Researcher: The target is a glutaredoxin domain-containing protein from Asteraceae, possibly a single domain of it.

Target sequence: MRFSTSVPNDPDTHDDFKPTNKLENSQLTLKDIVEQDVKDNHVMIYMKGDPEQPRCGFSSLAVRVLSEYRVPIHSRNILEDPELKNAVKSFSMWPTFPQIFINGEFIGGSDIILNMHQNGELKEKIKATPSE

Starting 68-residue minibinder: QNFITPRQRRIFAREYREINMYRNFMGPMSPETYESMLDDAYEDISDGEPISKEEFLRLWEKFVKEQQ

Computed backbone of the complex, before any changes:
Amino acid sequence: MRFSTSVPNDPDTHDDFKPTNKLENSQLTLKDIVEQDVKDNHVMIYMKGDPEQPRCGFSSLAVRVLSEYRVPIHSRNILEDPELKNAVKSFSMWPTFPQIFINGEFIGGSDIILNMHQNGELKEKIKATPSE
Amino acid sequence: QNFITPRQRRIFAREYREINMYRNFMGPMSPETYESMLDDAYEDISDGEPISKEEFLRLWEKFVKEQQ
Repeated sequence: MRFSTSVPNDPDTHDDFKPTNKLENSQLTLKDIVEQDVKDNHVMIYMKGDPEQPRCGFSSLAVRVLSEYRVPIHSRNILEDPELKNAVKSFSMWPTFPQIFINGEFIGGSDIILNMHQNGELKEKIKATPSE
Repeated sequence: QNFITPRQRRIFAREYREINMYRNFMGPMSPETYESMLDDAYEDISDGEPISKEEFLRLWEKFVKEQQ
């Protein structure tokens, strides 16, 4: 009966609030966090550093390519969180970073998105609505 | 014993291609940026197998020489 009150995680929805007793039912796994990231964000990147301060040339390249499209980029820095790094690798089944997701789909790393940028495919991926 | 394993070769090939793509797209690469990209490849290889940084660099240099 102690902390029974939850705040909404998403302030724009009413259905996020649940009065259930909390800790077991409300613990997010890292997998759930990654699923939520890629679901909620049109362009999602897991990278070394941040888009403002990439810590590796590959991450810098990926950010530079994505910036050409002038869309919001959501990011997480996997250098700060080794467990997140492992969760993302398991989620995508891909061993290296950066990892770019668009419309919930794993696209690839910096080499793949650069090739797709140069052949026009990345533009189409970014313009596409979420698949359904 | 000094052989590049198939897994290492895949990682090195990607690394080599991406460094060349970086130079072509971003322009000249500083020594610091080059080292950061090599550190990234070292981390990726060492995540799946034991390897020292010194051995990694030796194998990387061998790989690069094979591409020339």

What is the site like?

Modeller: It spans helices and loops, mixing hydrophobic target residues such as Phe58 and Leu61 with charged ones such as Lys48 and Asp111. Every structure and binding effect here is computed, with nothing measured. The starting design has no reliable placement on the target.

Researcher: What does F25Y do in the binder's helix 1?

Modeller: Predicted affinity is higher, making this the best design so far, on which subsequent changes build. The binder now settles into place, with Tyr25 against target Leu61, Val65, Leu114 and His117. A hydrogen bond to His117 suggests the added hydroxyl helps position the ring.

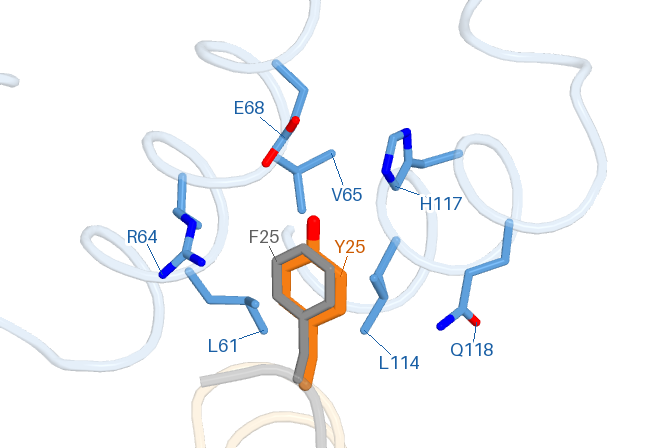
F25Y near target Leu61, Leu114 and His117, with the old side chain gray, the new orange and target residues blue. In every panel, a dashed line is a polar contact in that particular model; the description keeps to bonds found in a majority of the models.

Researcher: And Y22R, T33K and D44I?

Modeller: This mutant is a poorer predicted binder and is dropped. Tyr22 rested on target Gly57, while Thr33 and Asp44 grazed target Gly57 and Thr96 respectively. Placement becomes uncertain, and no single change can be blamed.

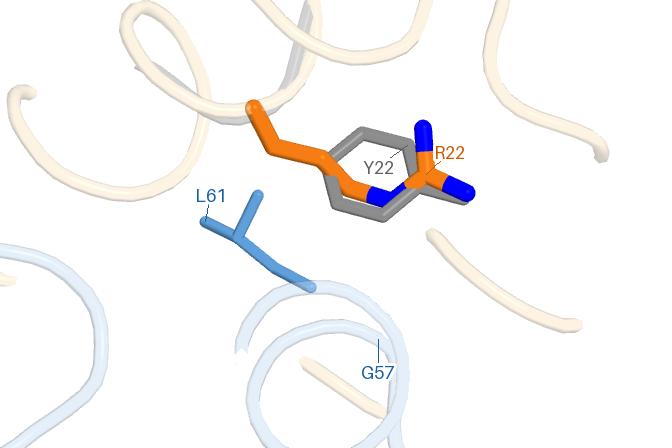
Y22R overlaid on the earlier pose, near target Gly57 and Leu61.

Researcher: What about R14F with E15A?

Modeller: The modelled interaction gets weaker, so neither stays. Arg14 brushed target Thr96, and Glu15 lay against target Phe58. The mutant has no dependable pose to show which loss matters.

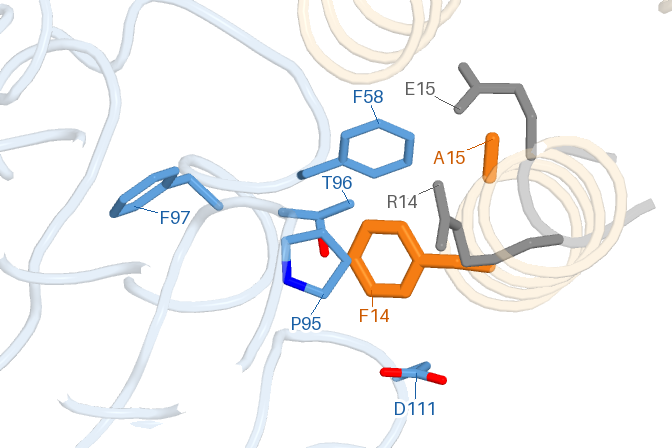
R14F and E15A near target Phe58, Thr96 and Asp111.

Researcher: Y25S with D47E?

Modeller: Predicted affinity is far lower, and both are discarded. The binder loses its defined placement. Serine probably cannot cover the hydrophobic patch beneath Tyr25, though disturbing Asp47's salt bridge to target Lys89 may contribute.

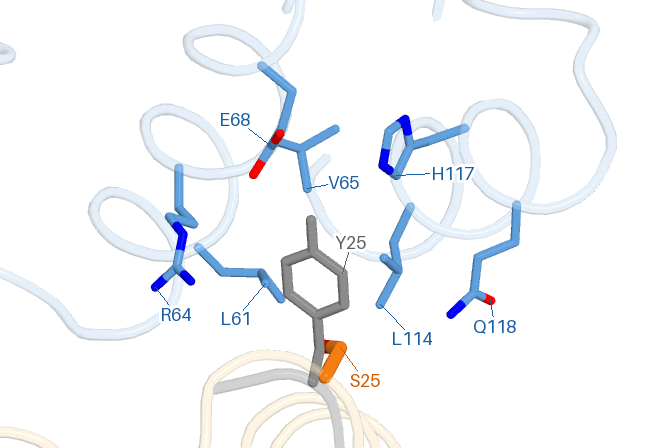
Y25S overlaid on the earlier pose, near target Leu61, Leu114 and His117.

Researcher: How do T33D and D44T fare in helix 2?

Modeller: The pair is superior by the score and is kept. Asp33 sits more fully against target Gly57, while position 44 still only skims target Thr96. The closer fit may help, but the changes are not separated.

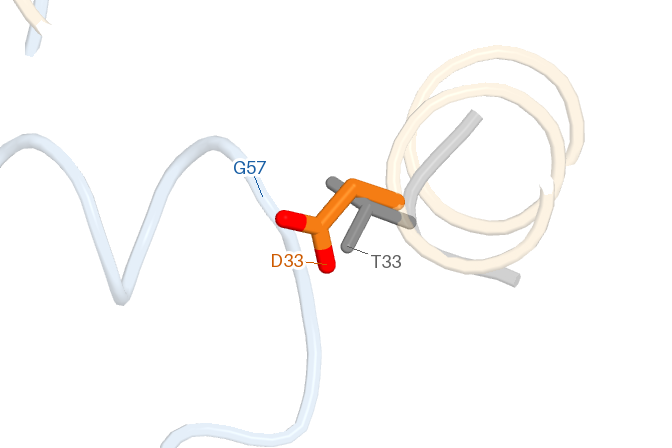
T33D beside target Gly57.

Researcher: What does E15F do?

Modeller: It makes a better predicted binder and carries forward. Both side chains reach from helix 1 to target Phe58, but an aromatic ring plausibly suits that nonpolar neighbour better than a carboxylate.

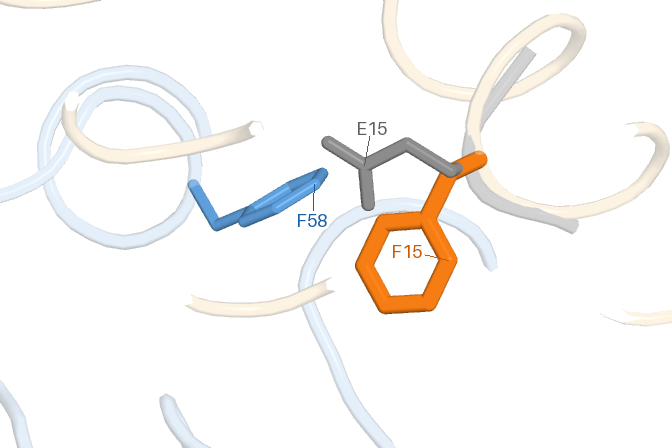
E15F beside target Phe58.

Researcher: And R14M with D40G?

Modeller: Predicted affinity is lower, so both revert. Met14 lacks arginine's hydrogen bond to target Thr96. In helix 2, Gly40 gives up a salt bridge to target Lys48 and packing against target Phe58. Either loss could matter, and glycine may also loosen the helix.

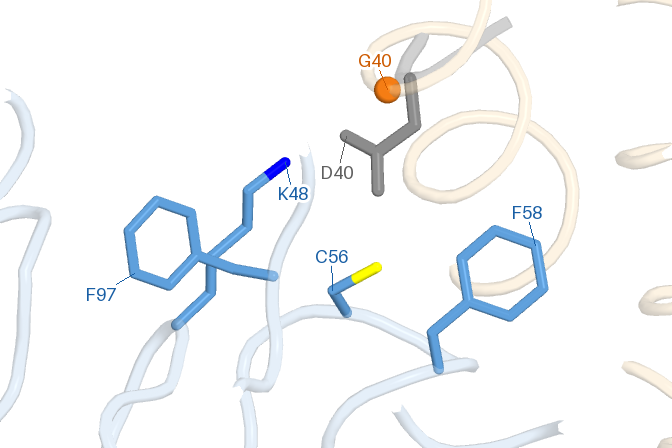
D40G near target Lys48 and Phe58.

Researcher: D33S with D40Y?

Modeller: The modelled interaction gets much weaker, and neither is retained. Ser33 only grazes target Gly57. Tyr40 lies against target Lys48, Phe58 and Thr96 and hydrogen-bonds to the Phe97 backbone, but the Lys48 salt bridge disappears, as does binder Glu43's to target Lys85. Extra packing apparently cannot replace charge pairing.

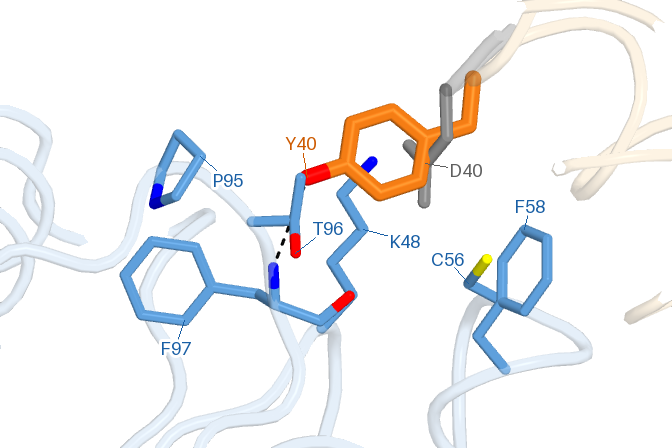
D40Y near target Lys48, Phe58, Thr96 and Phe97.

Researcher: What happens with E18F in helix 1?

Modeller: It is a far poorer predicted binder, so Glu18 stays. Glutamate touched target Phe58 and Asp111, despite the latter's like charge; phenylalanine keeps only Phe58. Binder Arg14 also loses its hydrogen bond to target Thr96, and Tyr22 its contact with target Leu61, suggesting the ring unsettles its neighbours.

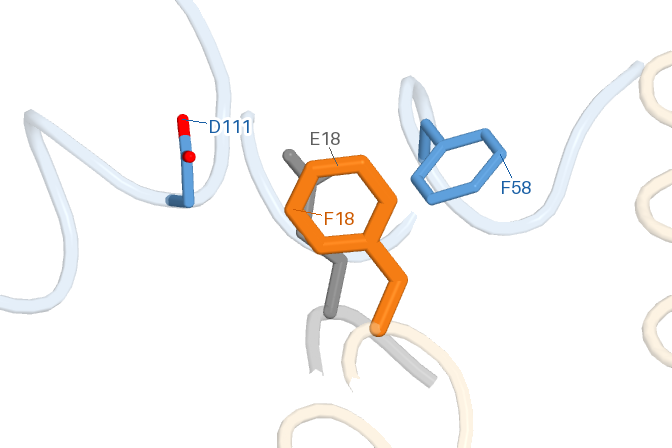
E18F near target Phe58 and Asp111.

Researcher: M21L with Y25F?

Modeller: This mutant is inferior by the score and is set aside. Leu21 keeps methionine's contacts with target Asp111 and Leu114. Phe25 keeps the ring's packing but loses the hydrogen bond to target His117. Given F25Y, the missing hydroxyl is the likelier cause.

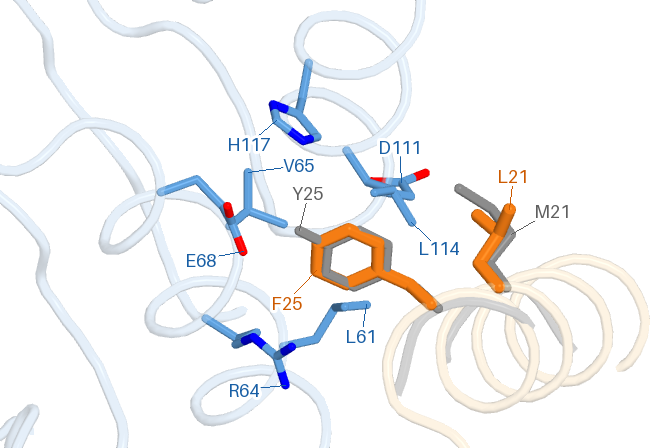
Y25F and M21L near target Asp111, Leu114 and His117.

Researcher: What about R17H, M21R and M37Q?

Modeller: The modelled interaction gets stronger, and all three join the best design so far. In helix 2, Met37 lay against target Gly57 and Phe58; Gln37 keeps Phe58 and hydrogen-bonds to target Lys48 and the Phe97 backbone. His17 newly grazes target Asp111, while Arg21 touches Asp111 but leaves Leu114.

The pose also shifts. Binder Arg14 trades target Thr96 for Trp94, Pro95 and a salt bridge to Asp111, and binder Phe15 leaves target Phe58. Better polar pairing may explain the gain, but no change earns sole credit.

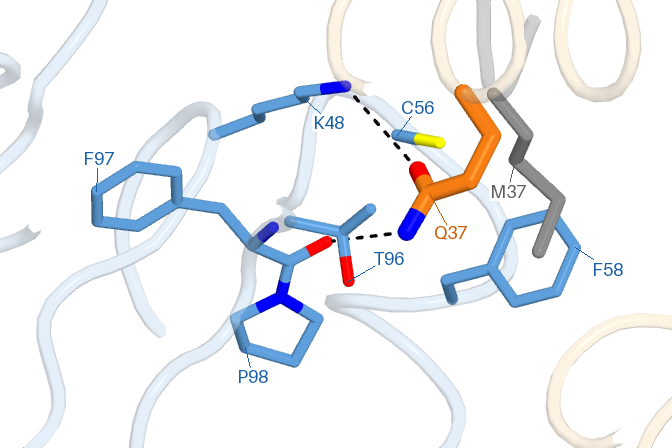
M37Q near target Lys48, Phe58 and Phe97, with the old binder overlaid on the new pose.

Researcher: Q37E with T44V?

Modeller: Predicted affinity is lower, and both are dropped. Glu37 exchanges hydrogen bonds with target Lys48 and Phe97 for the Gly57 and Phe58 backbone. Val44 still touches target Pro95 but, lacking a hydroxyl, loses bonds to its backbone and to target Lys89. Binder Arg14's salt bridge also goes, and new packing elsewhere seems insufficient compensation.

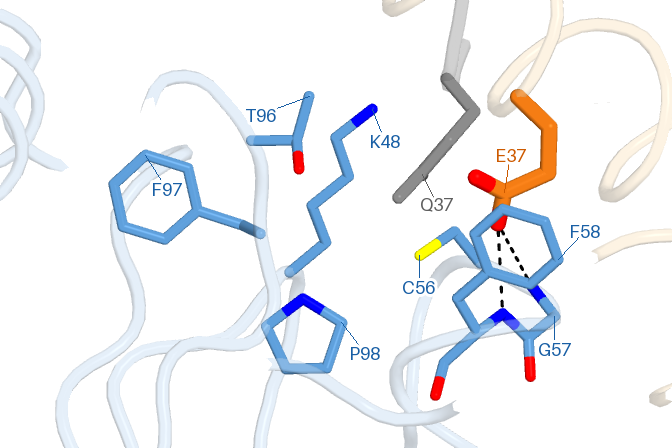
Q37E near target Lys48, Gly57, Phe58 and Phe97.

Researcher: And R14G with S36A?

Modeller: The pair is far inferior by the score and is rejected. No convincing pose remains. Glycine removes the side chain that reached target Trp94, Pro95 and Asp111, while alanine removes a helix 2 hydroxyl bonded to target Lys48. Both could be anchors.

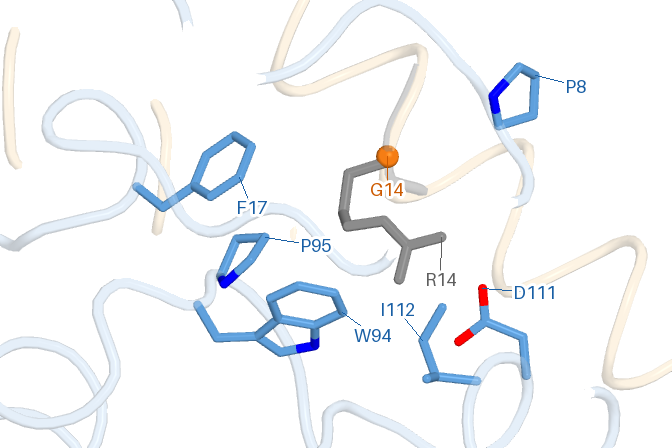
R14G overlaid on the earlier pose, near target Trp94, Pro95 and Asp111.

Researcher: What do F15A and N24A do?

Modeller: They give higher predicted affinity and are kept. Neither helix 1 position steadily touches the target before or after, Phe15 having lost its partner when the pose shifted. Binder Arg21 gains a hydrogen bond to target Gln118, while Gln37 loses one to target Lys48. The contacts do not clearly explain the gain.

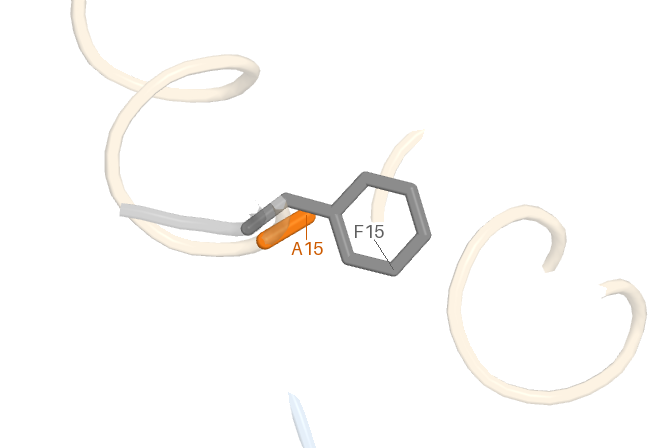
F15A, with no target residue close enough to draw.

Researcher: F3Y with S52T?

Modeller: Predicted affinity is essentially unchanged, so the best design so far stands. Both positions lie in binder loops, without lasting target contact in either form.

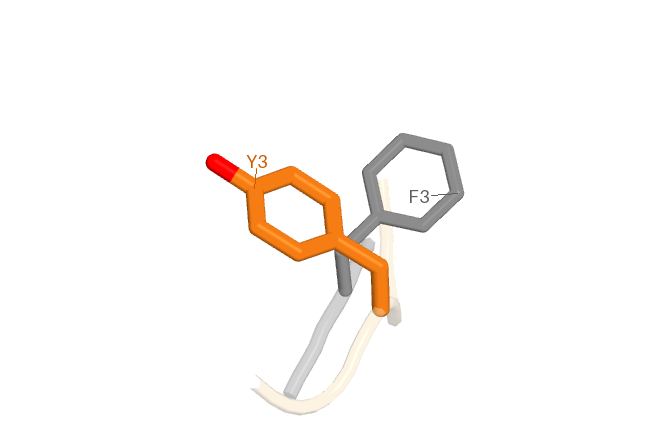
F3Y, with no target residue close enough to draw.

Researcher: And D33G alone?

Modeller: The modelled interaction gets weaker, so Asp33 remains. Aspartate hydrogen-bonded to the backbone of target Gly57, whereas glycine merely brushes target Phe58. That lost bond probably matters, perhaps along with added helix flexibility.

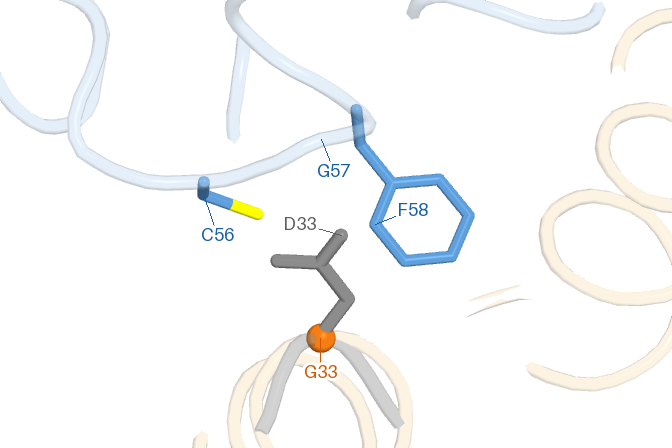
D33G near target Cys56, Gly57 and Phe58.

Researcher: What about R21P, D33L and D40S?

Modeller: This is a much poorer predicted binder and is discarded. Its placement is unresolved. The changes remove Arg21's hydrogen bonds to target Asn115 and Gln118, Asp33's to target Gly57, and Asp40's salt bridges to target Lys48 and Lys85. Proline may also distort helix 1, but the effects cannot be separated.

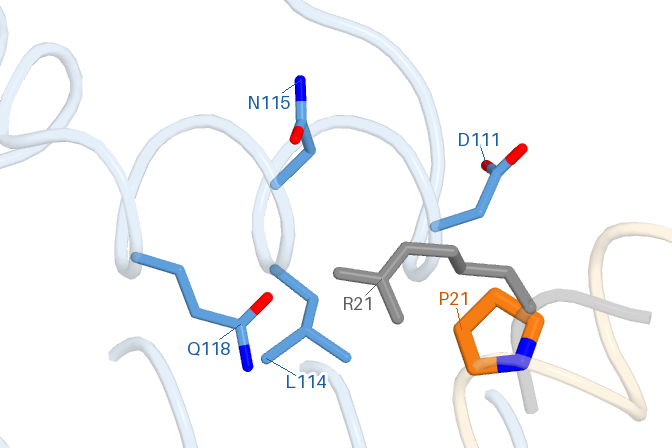
R21P overlaid on the earlier pose, near target Asp111, Asn115 and Gln118.

Researcher: Which design is best overall?

Modeller: The one carrying E15A, R17H, M21R, N24A, F25Y, T33D, M37Q and D44T relative to the start. It is a far better predicted binder, with a confidently modelled interface.

Final sequence: QNFITPRQRRIFARAYHEINRYRAYMGPMSPEDYESQLDDAYETISDGEPISKEEFLRLWEKFVKEQQ

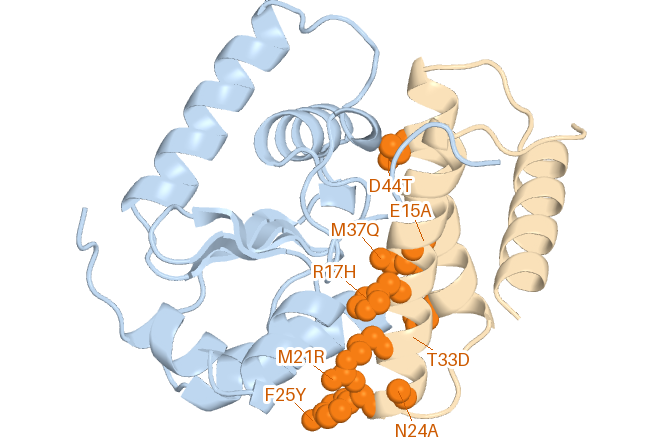
The final complex, target pale blue and binder pale orange, with side chains differing from the start as orange spheres.

Researcher: What does this target want from a binder?

Modeller: On helix 1, the predictions favor Tyr25 against target Leu61 and Leu114, although its early His117 bond is absent from the final model. They also favor Arg14 pairing with target Asp111, Glu18 against target Phe58 and Thr96, and Arg21 reaching target Asn115 and Gln118. Binder Ile19, Tyr22 and Met29 give target Phe58 a hydrophobic cover.

On helix 2, they favor acidic Asp40 and Glu43 facing target Lys48 and Lys85, a hydroxyl at Ser36 for Lys48, and hydrogen bonds from Asp33, Gln37 and Thr44 to the target backbone. Several of these preferences rest on grouped changes.

The predictions argue against aromatic rings at binder positions 18 and 40, a small residue at 25, glycine or proline at helical contact positions, and giving up hydrogen bonds or salt bridges for packing alone.